# Side-chain replacements in a helical minibinder against a Leptolyngbya PAS domain

A surface that mixes exposed nonpolar side chains with charges of both signs poses a double problem: a binder must shield the former from water while accommodating the latter. The target, a PAS domain-containing protein from an unclassified Leptolyngbya, presents such a surface across its β-strands and an adjoining helix. All structures here are computed, and every verdict on binding rests on a prediction about the interface, with nothing measured.

Target sequence: MMRIFAFLERDAILQQLIEGVIVTDVKGRITFVNDAASRLHGVAKLDVLPEDYSEMYHLYTEEGHPYPAAELPLSRAVLKDEVVKEARWRIRRSDGTEILVEGNARPVYDEQGRKIAAVLTLRAL

The starting binder has 64 residues and meets the target with two helices: MEEIDKEELREELEDGMDAVLAAVYEALKDHFDDKDVEKVVETVSEMMEEEAEEILEEVEEEEQ

Backbone model:
């Protein structure tokens, strides 16, 4: 007997656990986008600064308004040193699909306490 | 309903997460100090592990 249900559920769990990952430098310039984040957004543009995140990655509030770039979780982490957990927003992809995502963002510090980067992780809901 | 092999699922998760961490390291290693890259990789690992534990707990609850 094939274990179709267990196999399908396992694959769905793996997709949620292998999150999208975006990394920035200290100024918020995007330096890394993994395959999952690229799939969620439909884009993987590097060298994007915080003021351009929302436009370049097509980000909207849950209510459907353009997400103010300075309020995005990654912007808050890199520019305001905030740890953001379980924030939600929408992504409108160029193929006309829209998804709701949940993500976490935090700054990265070196051993001297200086910020060196920020990280965003996210998954579809 | 068939059982999910939790140990096999966890191993595949760890392999997938390791692949992400390796990709972060490879992308950043030529542009950043080694110590800085290590801190970024560590942070990504911590964030992914926290989410993974929450999701795995939810799967276990649904199977009971």
């Amino acid at each position: 007997m094939m274990r179709i249900f267990a196999f399908l559920e396992r694959d769905a769990i793996l997709q949620q656990l292998i999150e999208g990952v975006i990394v920035t430098d200290v100024k918020g310039r995007i330096t890394f986008v993994n395959d999952a984040a690229s799939r969620l957004h439909g884009v993987a543009k590097l060298d994007v600064l915080p003021e351009d995140y929302s436009e370049m990655y097509h980000l909207y509030t849950e209510e459907g308004h353009p997400y103010p770039a300075a309020e995005l979780p990654l912007s808050r982490a890199v520019l305001k040193d905030e740890v953001v957990k379980e924030a939600r927003w929408r992504i409108r992809r160029s193929d006309g699909t829209e998804i709701l995502v949940e993500g976490n963002a935090r700054p990265v510090y070196d051993e001297q306490g200086r910020k060196i980067a920020a990280v965003l992780t996210l998954r579809a809901l | 309903m068939e059982e999910i092999d939790k140990e096999e699922l966890r191993e595949e998760l760890e392999d997938g997460m390791d692949a992400v961490l390796a990709a972060v390291y490879e992308a950043l290693k030529d542009h950043f100090d080694d110590k800085d890259v290590e801190k970024v990789v560590e942070t990504v690992s911590e964030m992914m592990e926290e989410e993974a534990e929450e999701i795995l707990e939810e799967v276990e609850e649904e199977e009971q």

Target residues are labelled as such, and all others belong to the binder. Each candidate is made from, and compared with, the baseline, meaning the best design so far.

## Asparagine in place of Glu2, alanine in place of Lys39

Glu2, in the N-terminal loop, grazes target Ala6, while Lys39, on the second helix, brushes target Val108, Tyr109, Glu111 and Ile116. Computed binding is essentially unchanged, and the baseline stays. Asn2 finds no steady partner and Ala39 keeps only faint contacts, suggesting that neither original side chain contributes much.

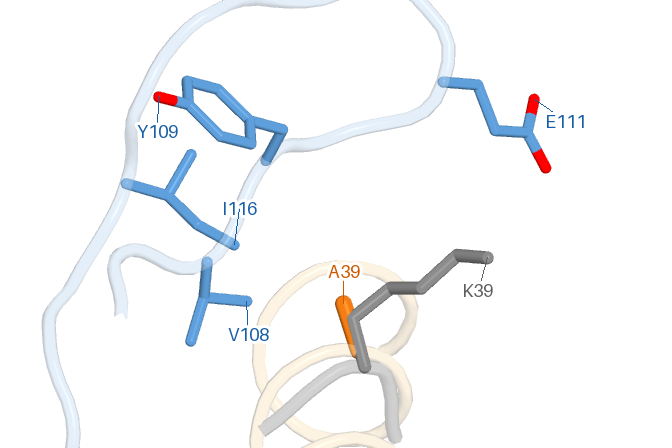
Alanine (new, orange) in place of Lys39 (old, gray), with target Val108, Tyr109, Glu111 and Ile116 (blue). The close-ups each come from a single predicted structure, whose polar contacts are dashed; a bond that most other predictions lack is treated as absent in the text.

## Valine in place of Ala23, threonine in place of Met47

Ala23, on the first helix, rests against target Phe32. Met47, on the second, stretches across the target's strands at Asn104, Ala105, Arg106, Val119 and Thr121. The candidate suffers a large predicted loss. Val23 still meets target Phe32, but Thr47 reaches only target Thr121, and Glu51 loses its salt bridge to target Arg123. Threonine is probably too short to fill methionine's space, although added bulk at position 23 may share the blame.

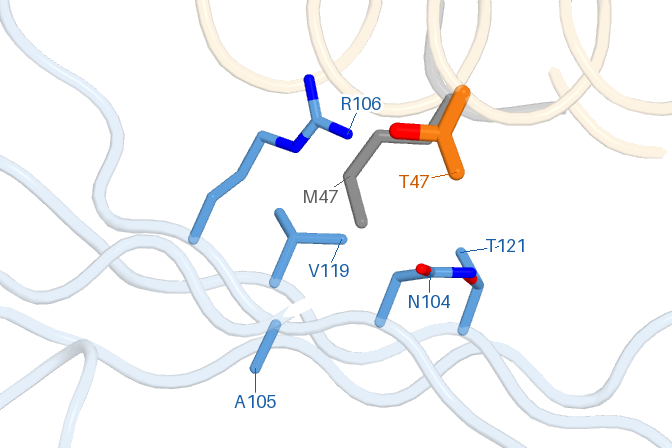
Threonine in place of Met47, with target Asn104, Ala105, Arg106, Val119 and Thr121.

## Asparagine in place of Asp36, glutamine in place of Met47

Asp36, on the second helix, touches target Ile116 near the like charge of target Asp110, while Met47 spans the strands. The pair is disfavored by the calculation. Asn36 retains the packing. Gln47 hydrogen-bonds to target Arg106, Thr121 and the Asn104 backbone, but gives up target Ala105 and Val119. These bonds may not repay the cost of burying an amide, though neither replacement is tested alone.

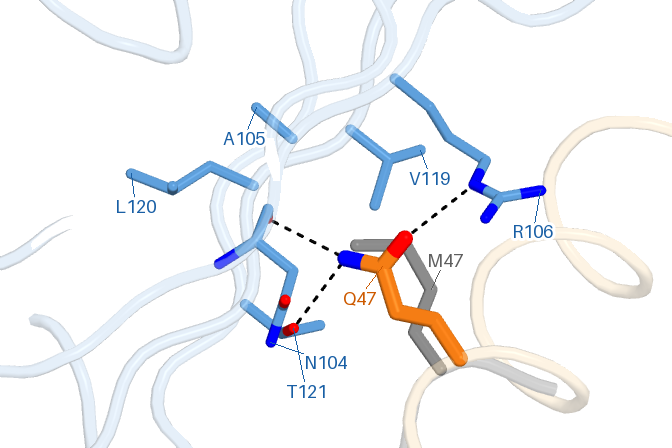
Glutamine in place of Met47, with target Asn104, Ala105, Arg106, Val119 and Thr121.

## Valine in place of Glu3, tyrosine in place of Lys39

Loop residue Glu3 skims target Ala6, and Lys39 lies loosely beside the target segment around Glu111. The replacements are predicted to be harmless, but are not kept. Tyr39 settles against target Asp110, Glu111 and Ile116 and hydrogen-bonds to that glutamate, while Leu9 leaves target Ile13. Extra contact at this edge apparently buys little.

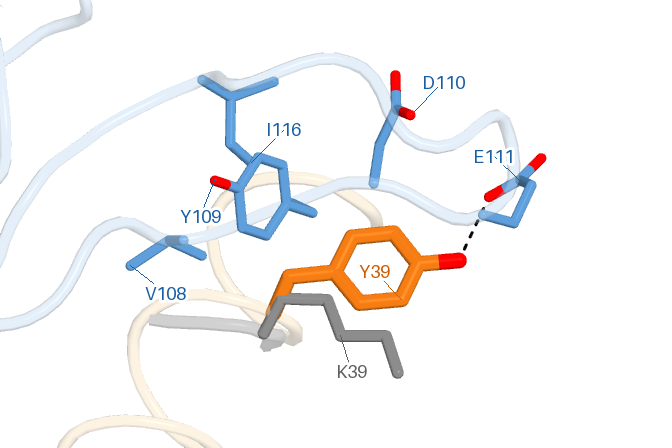
Tyrosine in place of Lys39, with target Asp110, Glu111 and Ile116.

## Alanine in place of Val20, threonine in place of Ile55

Val20, on the first helix, meets target Val21, and Ile55, on the second, meets target Leu17. Computed binding goes down. Ala20 has no steady contact, Thr55 still touches the leucine, and Ala23 slips off target Phe32. Both replacements remove nonpolar surface, so either could account for the loss.

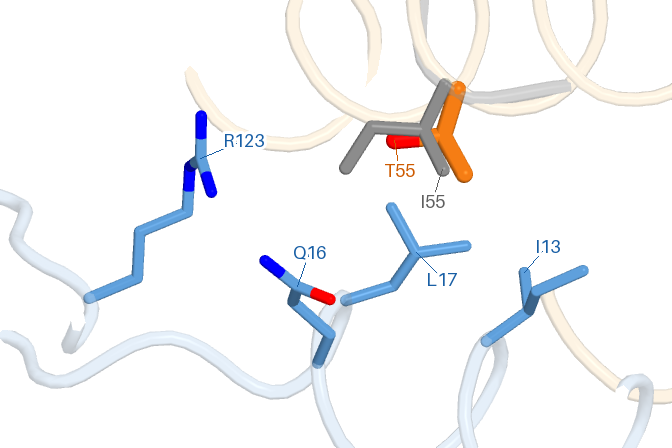
Threonine in place of Ile55, with target Ile13, Gln16, Leu17 and Arg123.

## Alanine in place of Val20, asparagine in place of Asp36

In the baseline, Val20 covers target Val21 and Asp36 adjoins target Ile116 and Asp110. This combination is predicted to weaken binding. Ala20 again loses its partner, while Asn36 keeps its packing without the like charge. New contacts from binder Leu28 and Phe32 do not compensate. The smaller residue at position 20 is a plausible cause, but Asn36 has also appeared in a disfavored candidate.

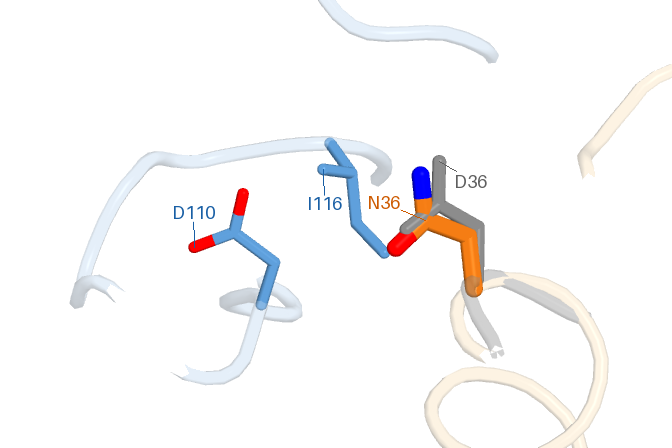
Asparagine in place of Asp36, with target Asp110 and Ile116.

## Arginine in place of Glu12, tyrosine in place of Ala23

On the first helix, Glu12 forms a salt bridge with target Arg10 and touches target Leu14, while Ala23 faces target Phe32. The calculation strongly disfavors the candidate. Arg12 loses the bridge and the packing and sets a positive charge beside target Arg10. Tyr23 stays on the aromatic ring, but Val20 leaves target Val21. Repulsion is a likely contributor, and crowding at position 23 may be another.

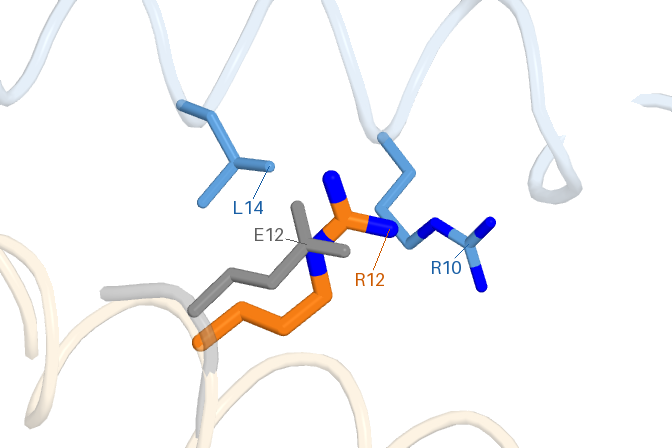
Arginine in place of Glu12, with target Arg10 and Leu14.

## Phenylalanine in place of Glu46, proline in place of Glu54

Both glutamates lie on the second helix, Glu46 just reaching target Arg106 and Glu54 sitting near the like-charged target Glu86. The prediction hardly moves, so the baseline stands. Phe46 leans on the arginine, and Pro54 has no lasting contact. Any relief from repulsion may be offset by proline's poor fit in a helix.

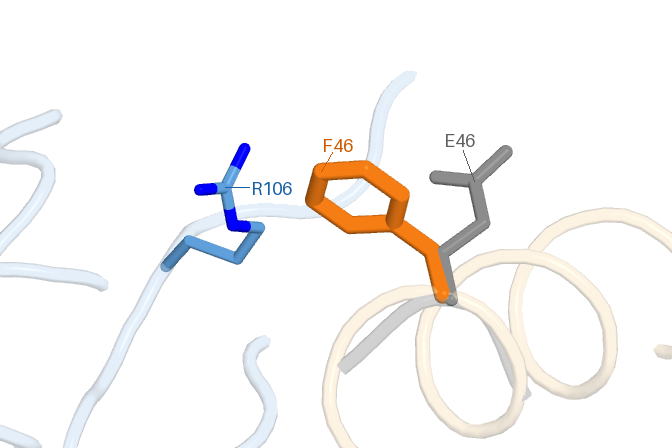
Phenylalanine in place of Glu46, with target Arg106.

## Glutamine in place of Glu2, alanine in place of Val59

Glu2 only brushes target Ala6, and Val59, late in the second helix, has no regular target partner. There is neither a predicted gain nor a loss. Gln2 grazes target Ala6 and Glu9 while Ala59 stays clear, consistent with both positions being peripheral.

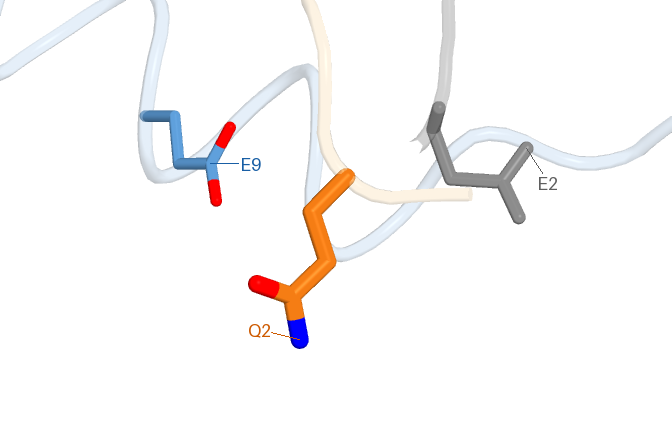
Glutamine in place of Glu2, with target Glu9 and the old binder overlaid on the new pose.

## Valine in place of Ile4, leucine in place of Thr43

Ile4, in the opening loop, makes slight contact with target Ala6. Thr43, on the second helix, lies against target Arg106 and Val108. Computed binding holds level, and neither replacement is adopted. Val4 loses touch, whereas Leu43 extends to target Val119 and Val40 gains target Val108. The contacts do not explain why this added packing brings no benefit.

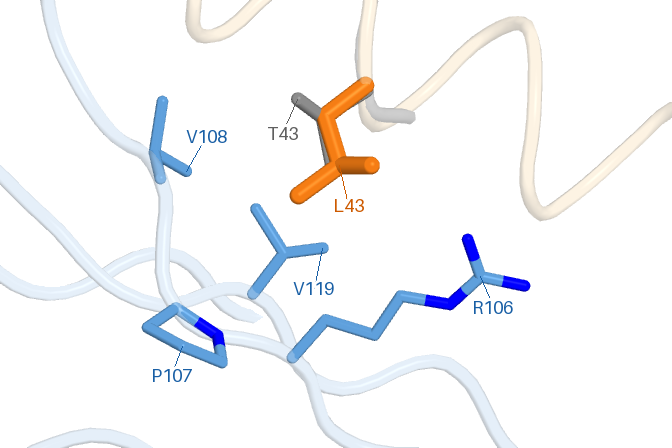
Leucine in place of Thr43, with target Arg106, Pro107, Val108 and Val119.

## Serine in place of Glu2, valine in place of Thr43

Glu2 sits at the fringe by target Ala6, and Thr43 over target Arg106 and Val108. The calculation is indifferent to this pair. Ser2 makes no stable contact, and Val43 keeps threonine's partners. Since valine has nearly threonine's shape, the hydroxyl appears dispensable.

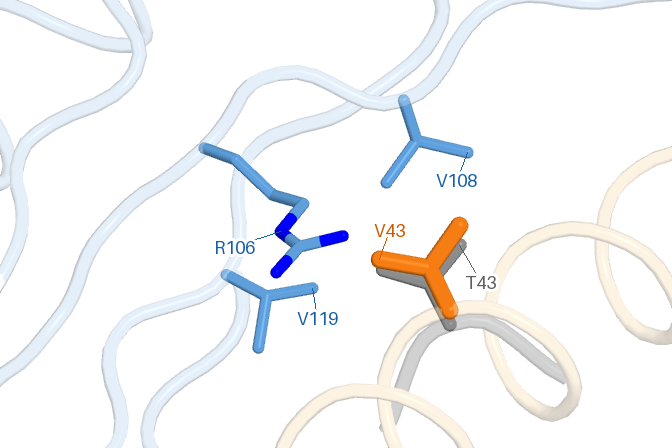
Valine in place of Thr43, with target Arg106, Val108 and Val119.

## Glutamine in place of Glu50, serine in place of Glu51

On the second helix, Glu50 pairs with target Arg106, and Glu51 pairs with target Arg123 while pressing against the like-charged target Glu19. The predicted effect is neutral, leaving the baseline as it is. The salt bridges vanish, and Ser51 hydrogen-bonds to target Glu19. Lost attraction may be balanced by lost repulsion, or these bridges may simply be worth little.

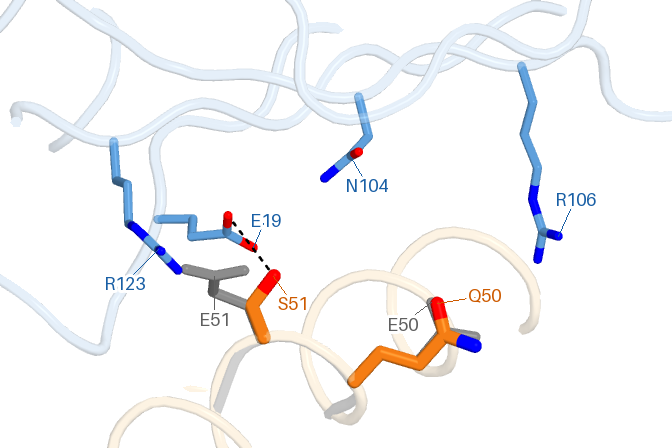
Glutamine in place of Glu50 and serine in place of Glu51, with target Glu19, Asn104, Arg106 and Arg123.

## Methionine in place of Val44, tyrosine in place of Glu51

Val44, on the second helix, nestles against target Val21 and Val119, and Glu51 lies by target Glu19 and Arg123. The result is a predicted loss. Met44 keeps the same partners, and Tyr51 adds target Gln16 and Leu17 but forfeits the salt bridge. Val20 and Ala23 lose their packing, so the larger side chains may be displacing the first helix.

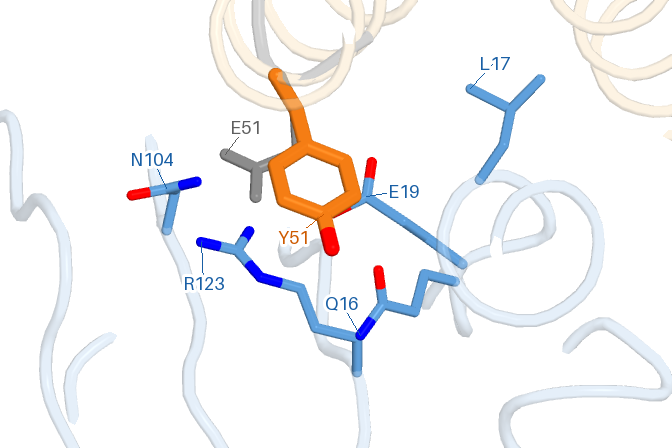
Tyrosine in place of Glu51, with target Gln16, Leu17, Glu19 and Arg123.

## Arginine in place of Val20, glutamine in place of Met48

Val20 rests on target Val21, which Met48, on the second helix, lightly touches along with target Glu19. Together the replacements are predicted to be harmful. Arg20 lies against target Ile18 instead, Gln48 remains marginal, and Ala23 parts from target Phe32. A long, charged residue probably suits this nonpolar spot poorly, though losing Met48 could also matter.

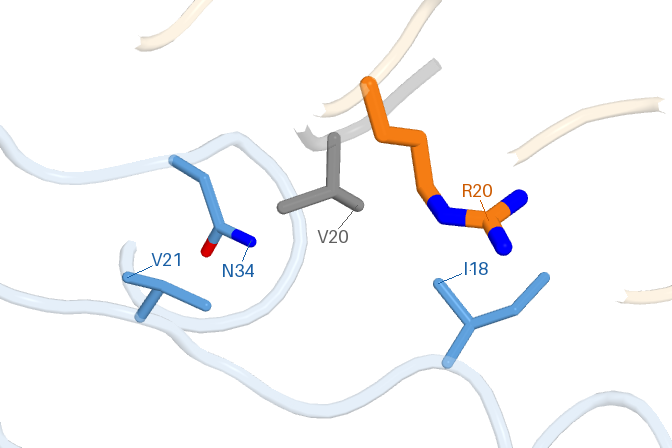
Arginine in place of Val20, with target Ile18, Val21 and Asn34.

## Threonine in place of Asp36, tyrosine in place of Lys39

Asp36 contacts target Ile116 near target Asp110, and Lys39 skims the same region. Computed binding falls. Thr36 keeps the isoleucine contact and Tyr39 hydrogen-bonds to target Glu111, but Val20, Ala23 and Glu51 lose packing. Because Tyr39 is tolerated in an earlier candidate, suspicion falls on Thr36. Its local contacts do not explain why aspartate should be preferred.

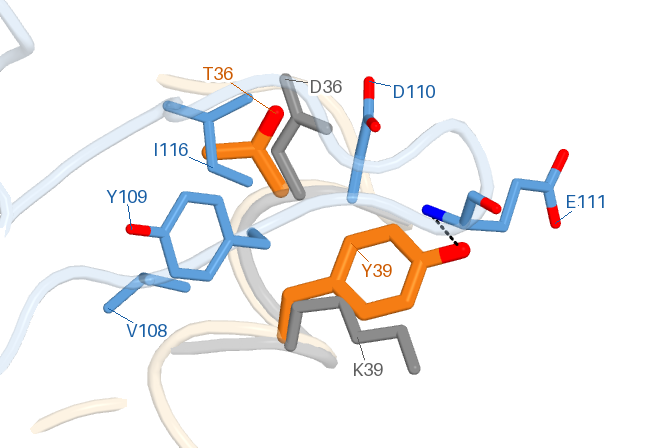
Threonine in place of Asp36 and tyrosine in place of Lys39, with target Asp110, Glu111 and Ile116.

## Lysine in place of Glu38, lysine in place of Glu54

Glu38, on the second helix, has no steady target contact, while Glu54 faces the negative charge of target Glu86. Computed binding goes up, and both lysines enter the baseline. Lys54 forms a salt bridge with target Glu86, Lys38 remains unpaired, and Leu9 releases target Ile13 and Leu14. Turning repulsion into attraction is the likeliest reason, something Pro54 cannot do, although Lys38 may help through overall charge.

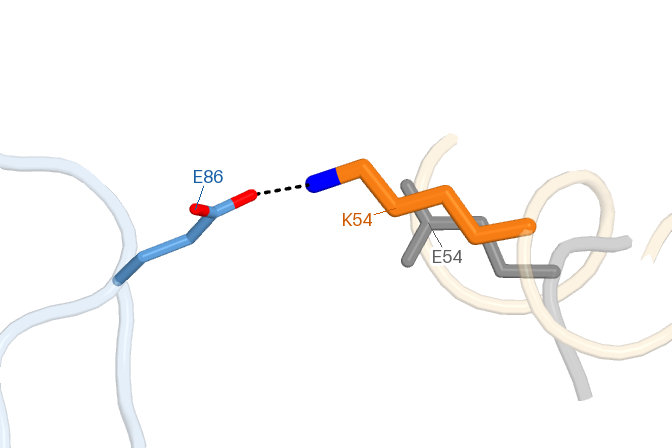
Lysine in place of Glu54, with target Glu86.

## Asparagine in place of Met17, isoleucine in place of Val24

On the first helix of the new baseline, Met17 grazes target Ile18 and Val24 lies against target Phe32. The pair is predicted to strengthen binding and is carried forward. Asn17 stays marginal, and Ile24 keeps the ring contact. Binder Phe32 shifts from target Asp25 to target Thr31, and Lys54 gains a salt bridge with target Glu102. Isoleucine's extra carbon may improve the fit, but its effect cannot be separated from that of Asn17.

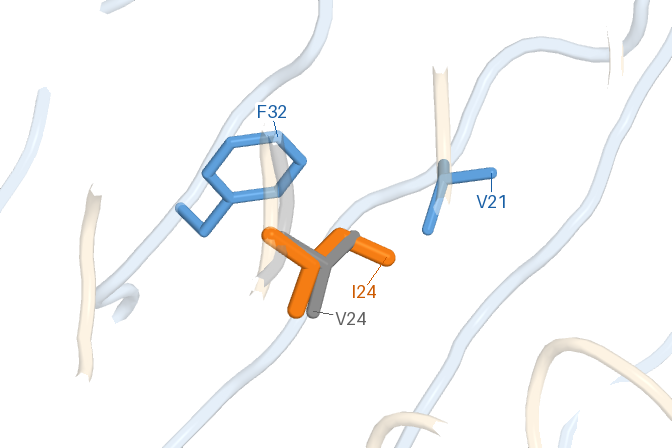
Isoleucine in place of Val24, with target Val21 and Phe32.

## The design with Asn17, Ile24, Lys38 and Lys54

This last candidate is the best overall, with a large predicted gain over the start and a confidently modelled interface.

Final sequence: MEEIDKEELREELEDGNDAVLAAIYEALKDHFDDKDVKKVVETVSEMMEEEAEKILEEVEEEEQ

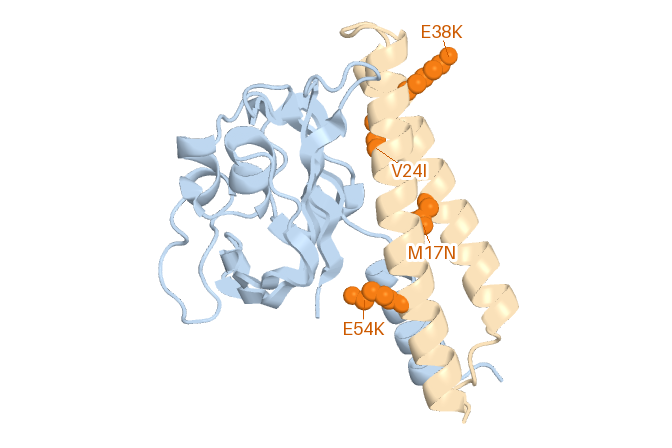
The final complex, with the target pale blue, the binder pale orange and the side chains that differ from the start as orange spheres.

## What this target wants from a binder

The predictions favor a closely fitted nonpolar face, although paired replacements make each assignment an inference. Val20, Val40 and Val44 cover target Val21, Val23 and Val119, and the long, flexible Met47 spans the strands. A small Ala23, a branched Ile24 and Ala27 meet target Phe32, while Leu13 and Ile55 flank target Leu17.

At the rim, the calculation favors a positive residue at position 54, near target Glu86 and Glu102, and retaining Asp36 despite its acidic neighbor. Position 43 accepts threonine, valine or leucine. The chain ends and position 39 tolerate the replacements tried, and positions 50 and 51 accept glutamine and serine together.

The changes to avoid are those found in disfavored candidates: shorter or polar residues at position 47, alanine or arginine at 20, added bulk at 23, larger residues at 44 and 51 together, and a positive charge at 12 facing target Arg10. Additional contacts alone are no assurance of a predicted gain.